# Sequence changes in a minibinder against an (R)-stereoselective amidase

The target is an (R)-stereoselective amidase, an enzyme that hydrolyzes amides. The site lies mainly on two of its helices, where small and medium nonpolar side chains are bordered by polar and charged ones.

Target sequence: MKVALAQLASPDTETAAHRLERVRQSLAAFRADADLIVLPELWRVGYNHFADYQAAAETLDGPTVQVLAAVARERRCYLHIGSIVERADGDRLRNTAVLLDPDGRIAHRYSKIHVFGYRSEEARLLQPGQQIRVADTAFGRTAATTCYDLRFPGLWSELVDAGAEIVVVPAAWPAARLAHWRLLTGARAVDNQVIVIACNAVGTHNGVELGGHSRVVDPWGEVLGEAGAEEGFTVVDIDPAVVARTRAEFPVLADRLDDYRGLNRCEVPA

Starting 68-residue binder: MKSPREVFEEFKDLLEEEFGDSESLGDVVNPDNEKDSRAVAAYARLLAEDAEAHGNQEVADRYRDILR

Folding the sequences together gives this model.
């Protein structure tokens, strides 16, 4: 199958509404075949545009999802729209990733569990998600995590227990931490024997440079394709059957404990 | 009340004026499809709200007038 990584900028010079139109036009101009197109985290608002989150918030029936559903229907492909600032019940906001199927239906949704951390604007503005989902797609058992979730192997282990074979990772990962981006996308793919499809932002948000280098990593840790630091589409061929083959040839997941908290923590005498 | 096709054609004209490209929307949207027609209406409302929030009341009114 063919995966297109839509590595997008969210310039400070655009409104969130104008950015939706530019991205829609970029998708229309992208004419190569793809079975799945992936967009980055919070690209419409721009992740670091925290002051805009409330005004940019939408329900899952809002214009961003509806417009991109029309794109998915016309292309007859899966479209992972990255994530949006979702307006949930009342004024609660979430960072919600959405996968659209070829009929423009929501096939998967995931609200970011690890909102970016200690005393951040994201943690102040957004409620953490509490749910794990794995969807059946034409290319296998598919889940998503979002950006900062890469740092939390416990969540990834829960996704594997739920049957994940492919994990999509929309992100707005800073250029300053690109080394961790490369390390963690590889480690999560290897540790969990999954395909990682990671789509990062580029450009600068409110003075923060985003790193690009969107990439696909297989269960052996092989980088099947990687973008540069520029805005654009990168097409990567994957064989989803590699997951089952790798797990059959090297069945490490069967050796995992169900719960590591039951291990004895022995003190070392002074 | 404007038909879904009338709404779509007027929306394309406004997109052309504002963004310089309306043709690519015609490649994706079928105005005879109910889901696509709802998408156009939601998108016009988004652009109207954005224009109003940024002090462009005339532009906001034009997008809203499509939906009458």

All structures and binding outcomes described here are in silico predictions, and none has been measured.

The starting binder rests its helix 2 on target residues T15, A17, L20, E21, P63, Q66, V67 and R73. Its helix 1 meets target H18 and E21, and the connecting loop reaches target R24, Q25, A70, V71 and E74. Each mutant is made from the running best and compared with it.

(1) L15E is predicted to destabilize the complex greatly. Binder L15, in helix 1, only grazes target E21, yet the mutant cannot be placed reliably on the target. Repulsion between the two glutamates, or poorer packing within the binder, may be responsible. The starting design is kept.

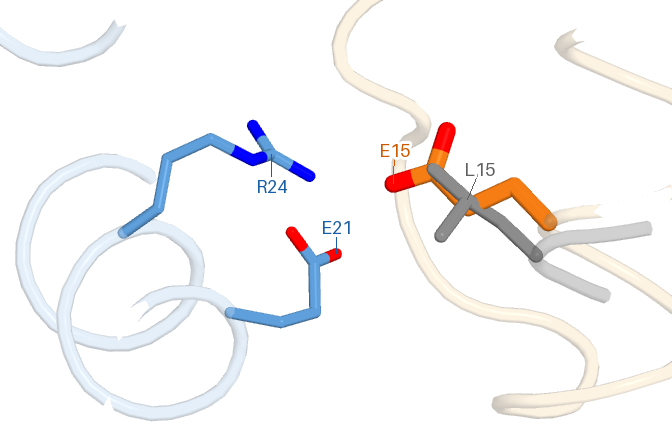
L15E, with the old side chain in gray, the new one in orange, and target E21 and R24 in blue. The close-ups each come from a single predicted structure, whose polar contacts are dashed; the description keeps to bonds found in a majority of the models.

(2) F19M/K35A is favored by the calculation and becomes the running best. In helix 1, methionine lies against target H18 and E21 as phenylalanine did. In helix 2, alanine removes a positive charge near target R105 and only brushes target Q66 and R73. The backbone of binder G20 gains a hydrogen bond to target Q25, while binder E18 loses one to target H18. Relief of charge repulsion is a plausible cause, but neither change is tested alone.

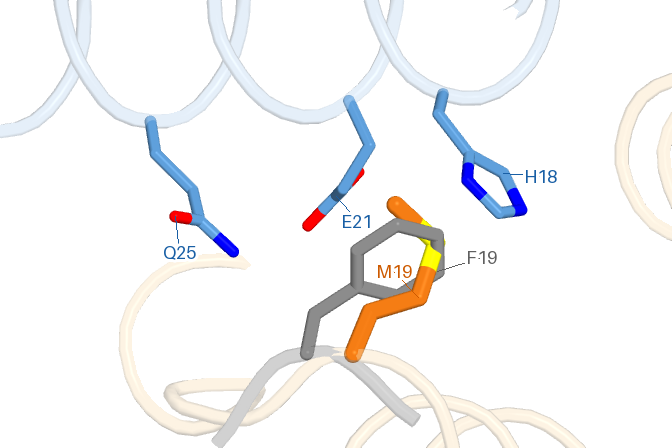
F19M beside target H18, E21 and Q25.

(3) A42S is predicted to be neutral and is not carried forward. Serine keeps this helix 2 position against target P63 and adds a hydrogen bond to target Q66. The bond may only repay the cost of removing water from the two polar groups.

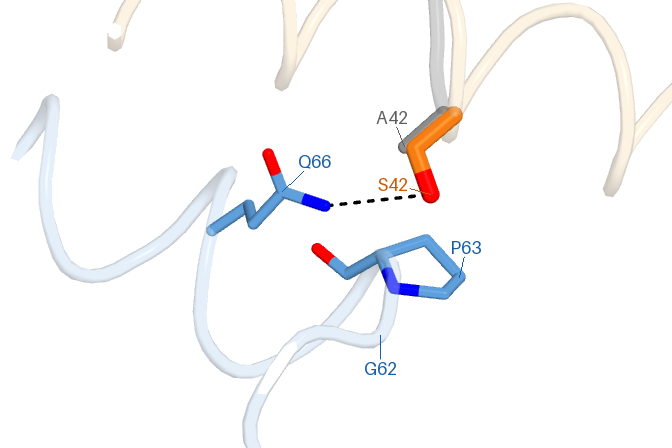
A42S with target G62, P63 and Q66.

(4) For A42M/D50E, predicted affinity is much lower, and the pair is dropped. Methionine extends the contact with target P63 to G62 and Q66. Farther along helix 2, glutamate keeps the aspartate's contacts with target T15 and A17 and adds a hydrogen bond to the A17 backbone. Binder A39 loses its backbone hydrogen bond with target Q66. Despite the added contacts, either longer side chain may disturb how the helix sits.

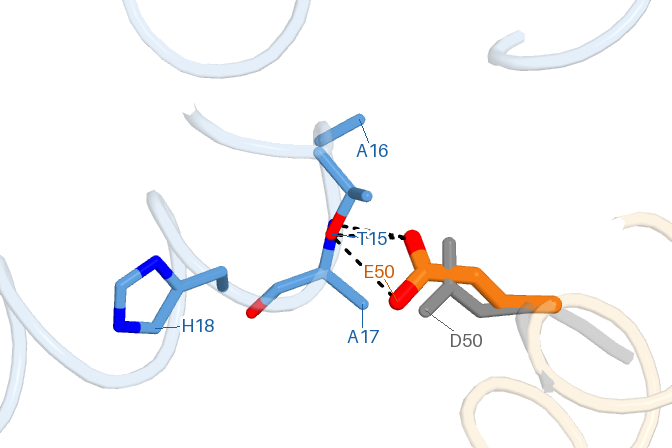
D50E with target T15, A16, A17 and H18.

(5) A39Q/D50S is strongly disfavored, and neither change is kept. In the running best, binder A39 lies against target Q66 and binder D50 hydrogen-bonds to target T15; the mutant has no dependable bound arrangement. Serine may be too short to replace aspartate, although the glutamine could also be responsible.

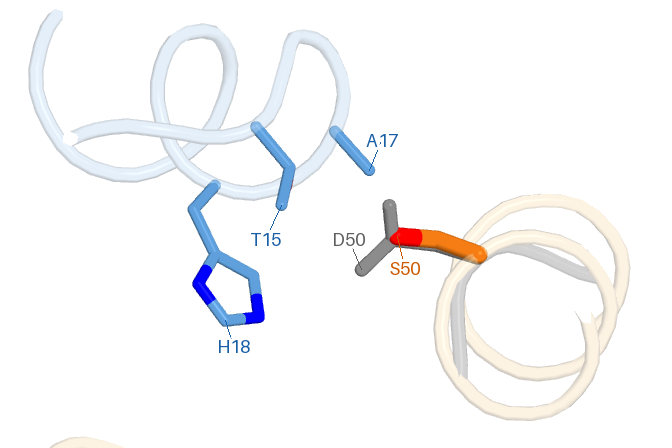
D50S superimposed on the earlier design's pose, near target T15, A17 and H18.

(6) Y43M leaves predicted affinity about the same, so tyrosine stays. Methionine preserves the packing of helix 2 against target L20, E21 and V67 but gives up both hydrogen bonds to E21. A backbone hydrogen bond appears between binder S24 and target R24, and the one between binder A39 and target Q66 disappears. Nonpolar packing thus seems to matter more here than the tyrosine hydroxyl.

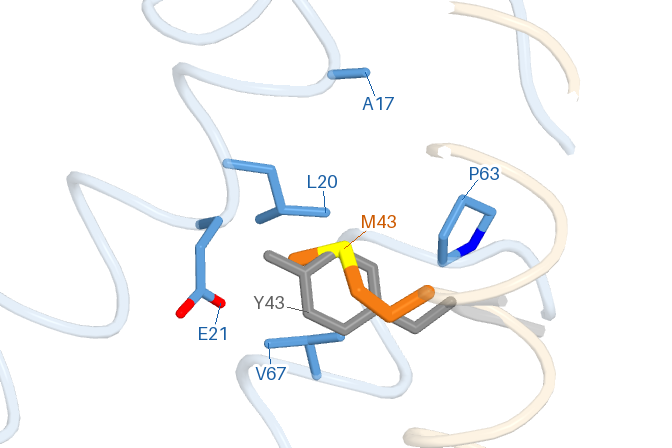
Y43M among target A17, L20, E21, P63 and V67.

(7) A39M/A42G is expected neither to help nor to hurt and is not adopted. Binder M39 contacts target Q66 and V67 without the alanine's backbone hydrogen bond, while G42 retains little contact with target P63. Binder V28 shifts from target V71 toward E74. Both changes may be harmless, or a gain at one may offset a loss at the other.

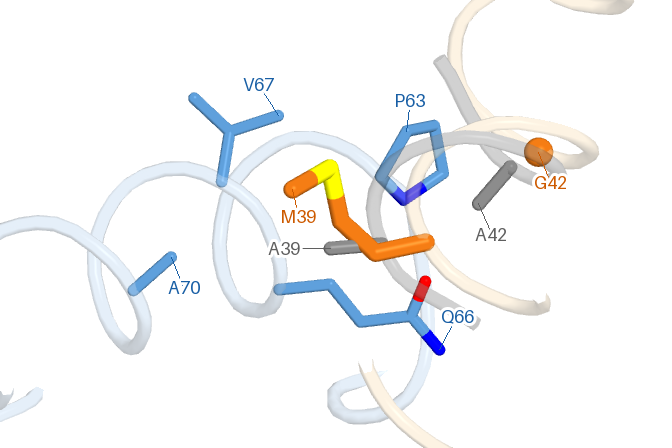
A39M/A42G with target P63, Q66, V67 and A70.

(8) V28T is predicted to stabilize the complex and joins the running best. This loop valine lies against target A70 and V71; threonine does the same while also touching and hydrogen-bonding to target R24. Nearby, binder S22 gains a hydrogen bond to target Q25, and binder E23 gains contact with Q25 and a backbone bond with R24. Bonds from binder G20 to Q25 and binder S24 to R24 are lost. Threonine probably suits this spot because it keeps valine's branched shape while offering the arginine a hydroxyl.

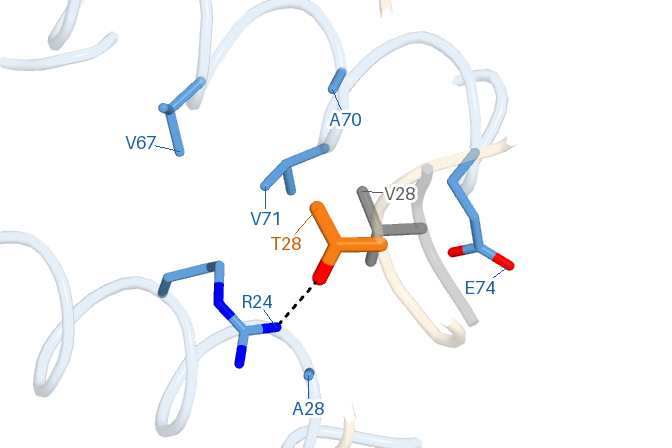
V28T with target R24, A70, V71 and their neighbors.

(9) E23M is neutral in the calculation, and glutamate is retained. Both loop residues lie along target Q25, A28 and A29 and make the backbone hydrogen bond with target R24, suggesting that the negative charge contributes little.

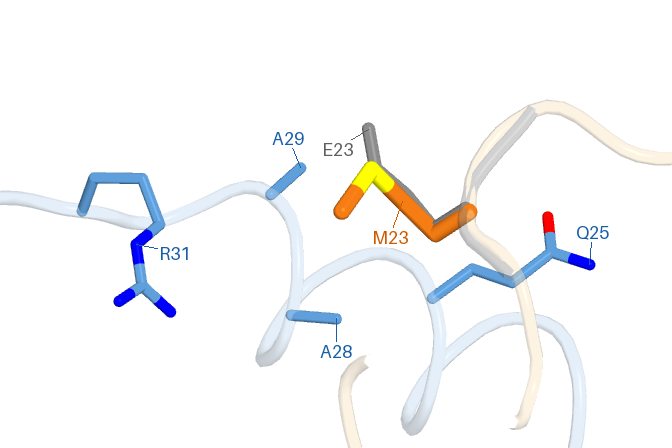
E23M alongside target Q25, A28, A29 and R31.

(10) E23R/L46P is predicted to be highly deleterious and is discarded. Binder L46 normally covers target A17 and P63, but no reliable complex emerges for the mutant. Proline lacks the amide hydrogen a helix needs and probably distorts helix 2. The new arginine might also be repelled by target R24, and the two effects cannot be separated.

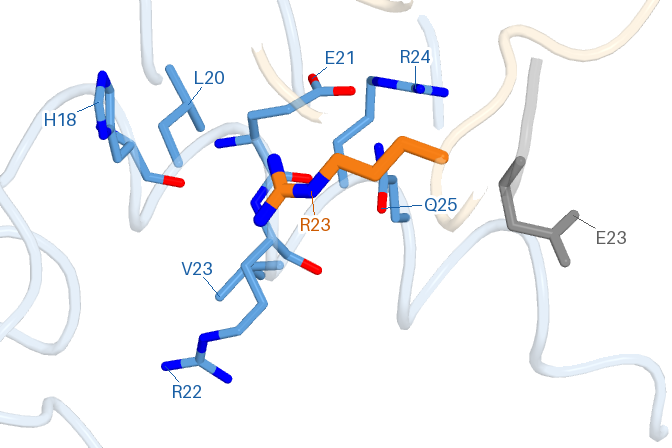
E23R overlaid on the earlier design's pose, with target residues including E21, R24 and Q25.

(11) T28Y is expected to hurt binding greatly, so threonine stays. Tyrosine keeps contact with target V71, reaches target A28 and E74, and hydrogen-bonds to target R75, but it leaves R24 and A70. The loop also loses the contacts that binder S22 and E23 gained in mutant 8. The ring appears too large for the space that valine and threonine occupy.

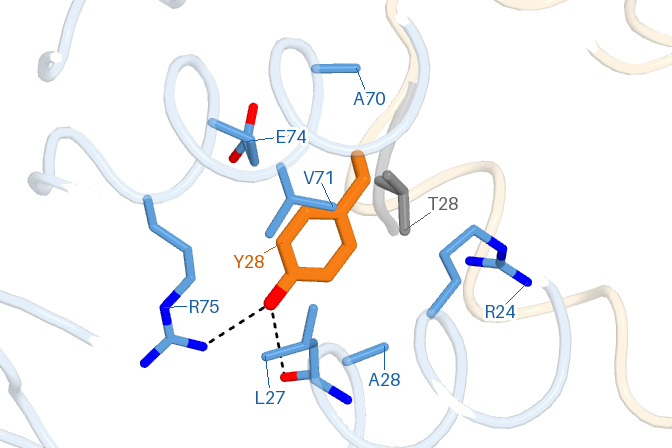
T28Y with target R24, A28, A70, V71, E74 and R75.

(12) With L15F/M19V, predicted affinity falls sharply, and the running best stands. Binder L15 now rests against target E21, as does the phenylalanine replacing it. Valine, however, keeps neither of methionine's contacts with target H18 and E21, and the same S22 and E23 loop contacts are lost again. Insufficient reach at position 19 is a reasonable explanation, though the added bulk at 15 may contribute.

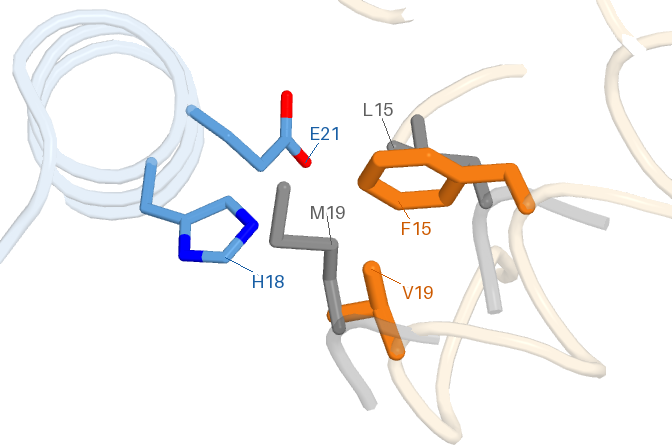
L15F/M19V opposite target H18 and E21.

(13) D36L is strongly disfavored by the calculation and is not kept. Binder D36, in helix 2, forms a salt bridge with target R73, and with leucine there the binder's placement becomes uncertain. The charge pair probably anchors this end of the helix.

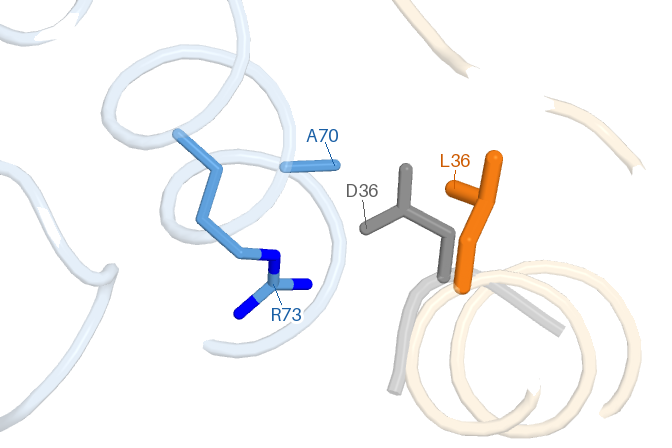
D36L superimposed on the earlier design's pose, beside target A70 and R73.

(14) G20H is predicted to destabilize the complex severely, so glycine remains. Binder G20 makes only marginal contact with target Q25, which does not explain why the mutant lacks a well-defined binding mode. The loop may need a backbone conformation that glycine adopts most easily.

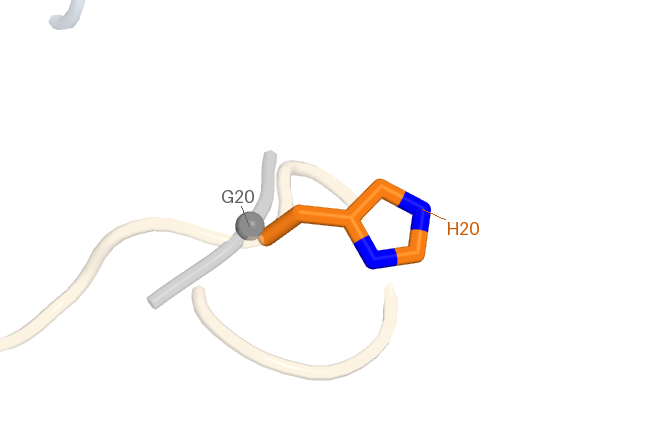
G20H overlaid on the earlier design's pose, with no target residue near enough to draw.

(15) D27A has essentially no effect on predicted affinity and is not taken up. The loop aspartate only skims target E74, and alanine is similarly peripheral to target A28 and E74. Binder G20 regains its backbone hydrogen bond to target Q25 without evident benefit.

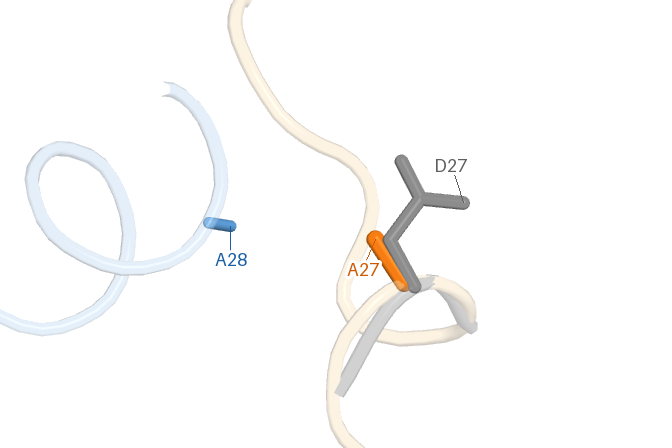
D27A near target A28.

(16) S22A is predicted to be neutral, leaving the running best unchanged. Alanine loses the serine's hydrogen bond to target Q25, and binder E23 loses contacts with target R24, Q25 and A28. In exchange, binder G20 and D21 make backbone hydrogen bonds with Q25, and binder S24 bonds to R24. The loop seems to have several comparable ways to engage these residues, so its rearrangement alone is unlikely to explain mutants 11 and 12.

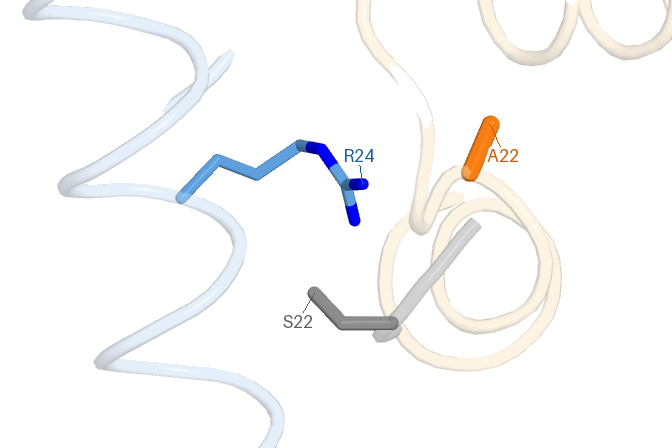
S22A near target R24, with the old binder laid onto the new pose.

The best design overall is mutant 8, which carries F19M/V28T/K35A. Its interface is modelled with confidence, and its predicted affinity is much higher than that of the starting binder.

Final sequence: MKSPREVFEEFKDLLEEEMGDSESLGDTVNPDNEADSRAVAAYARLLAEDAEAHGNQEVADRYRDILR

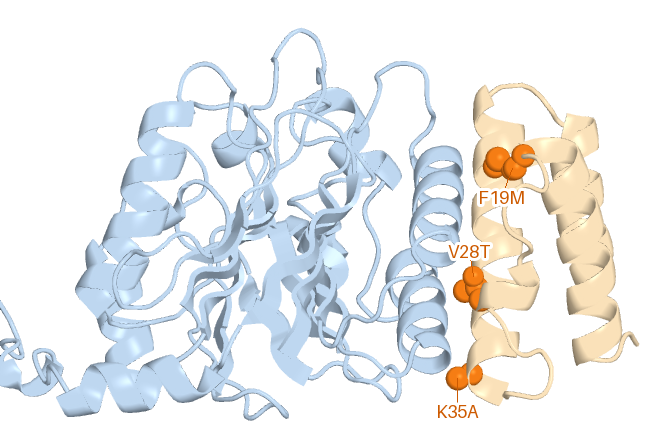
The final complex, with the target in pale blue, the binder in pale orange, and the F19M/V28T/K35A side chains as orange spheres.

The predictions favor a binder whose helix 2 lays nonpolar side chains (A39, A42, Y43, L46 and L47) across the target surface around A17, L20, P63 and V67, with an aspartate at either end. Binder D36 pairs with target R73. Binder D50 hydrogen-bonds to target T15 and H18, although its importance is inferred only from double mutants. In the loop, the calculation prefers glycine at 20 and a compact threonine at 28, which joins target R24 to the A70 and V71 patch. Methionine at 19, against target H18 and E21, is favored together with an uncharged residue at 35. Binder positions 22, 23, 27, 42 and 43 tolerate the single changes tried.

The predictions argue against an acid at binder position 15, a large ring at 28, histidine at 20 and loss of the charge at 36. Less directly, they disfavor a short side chain at 19, proline within helix 2 and replacement of D50. On this target, extra contacts or hydrogen bonds alone are not expected to ensure tighter binding.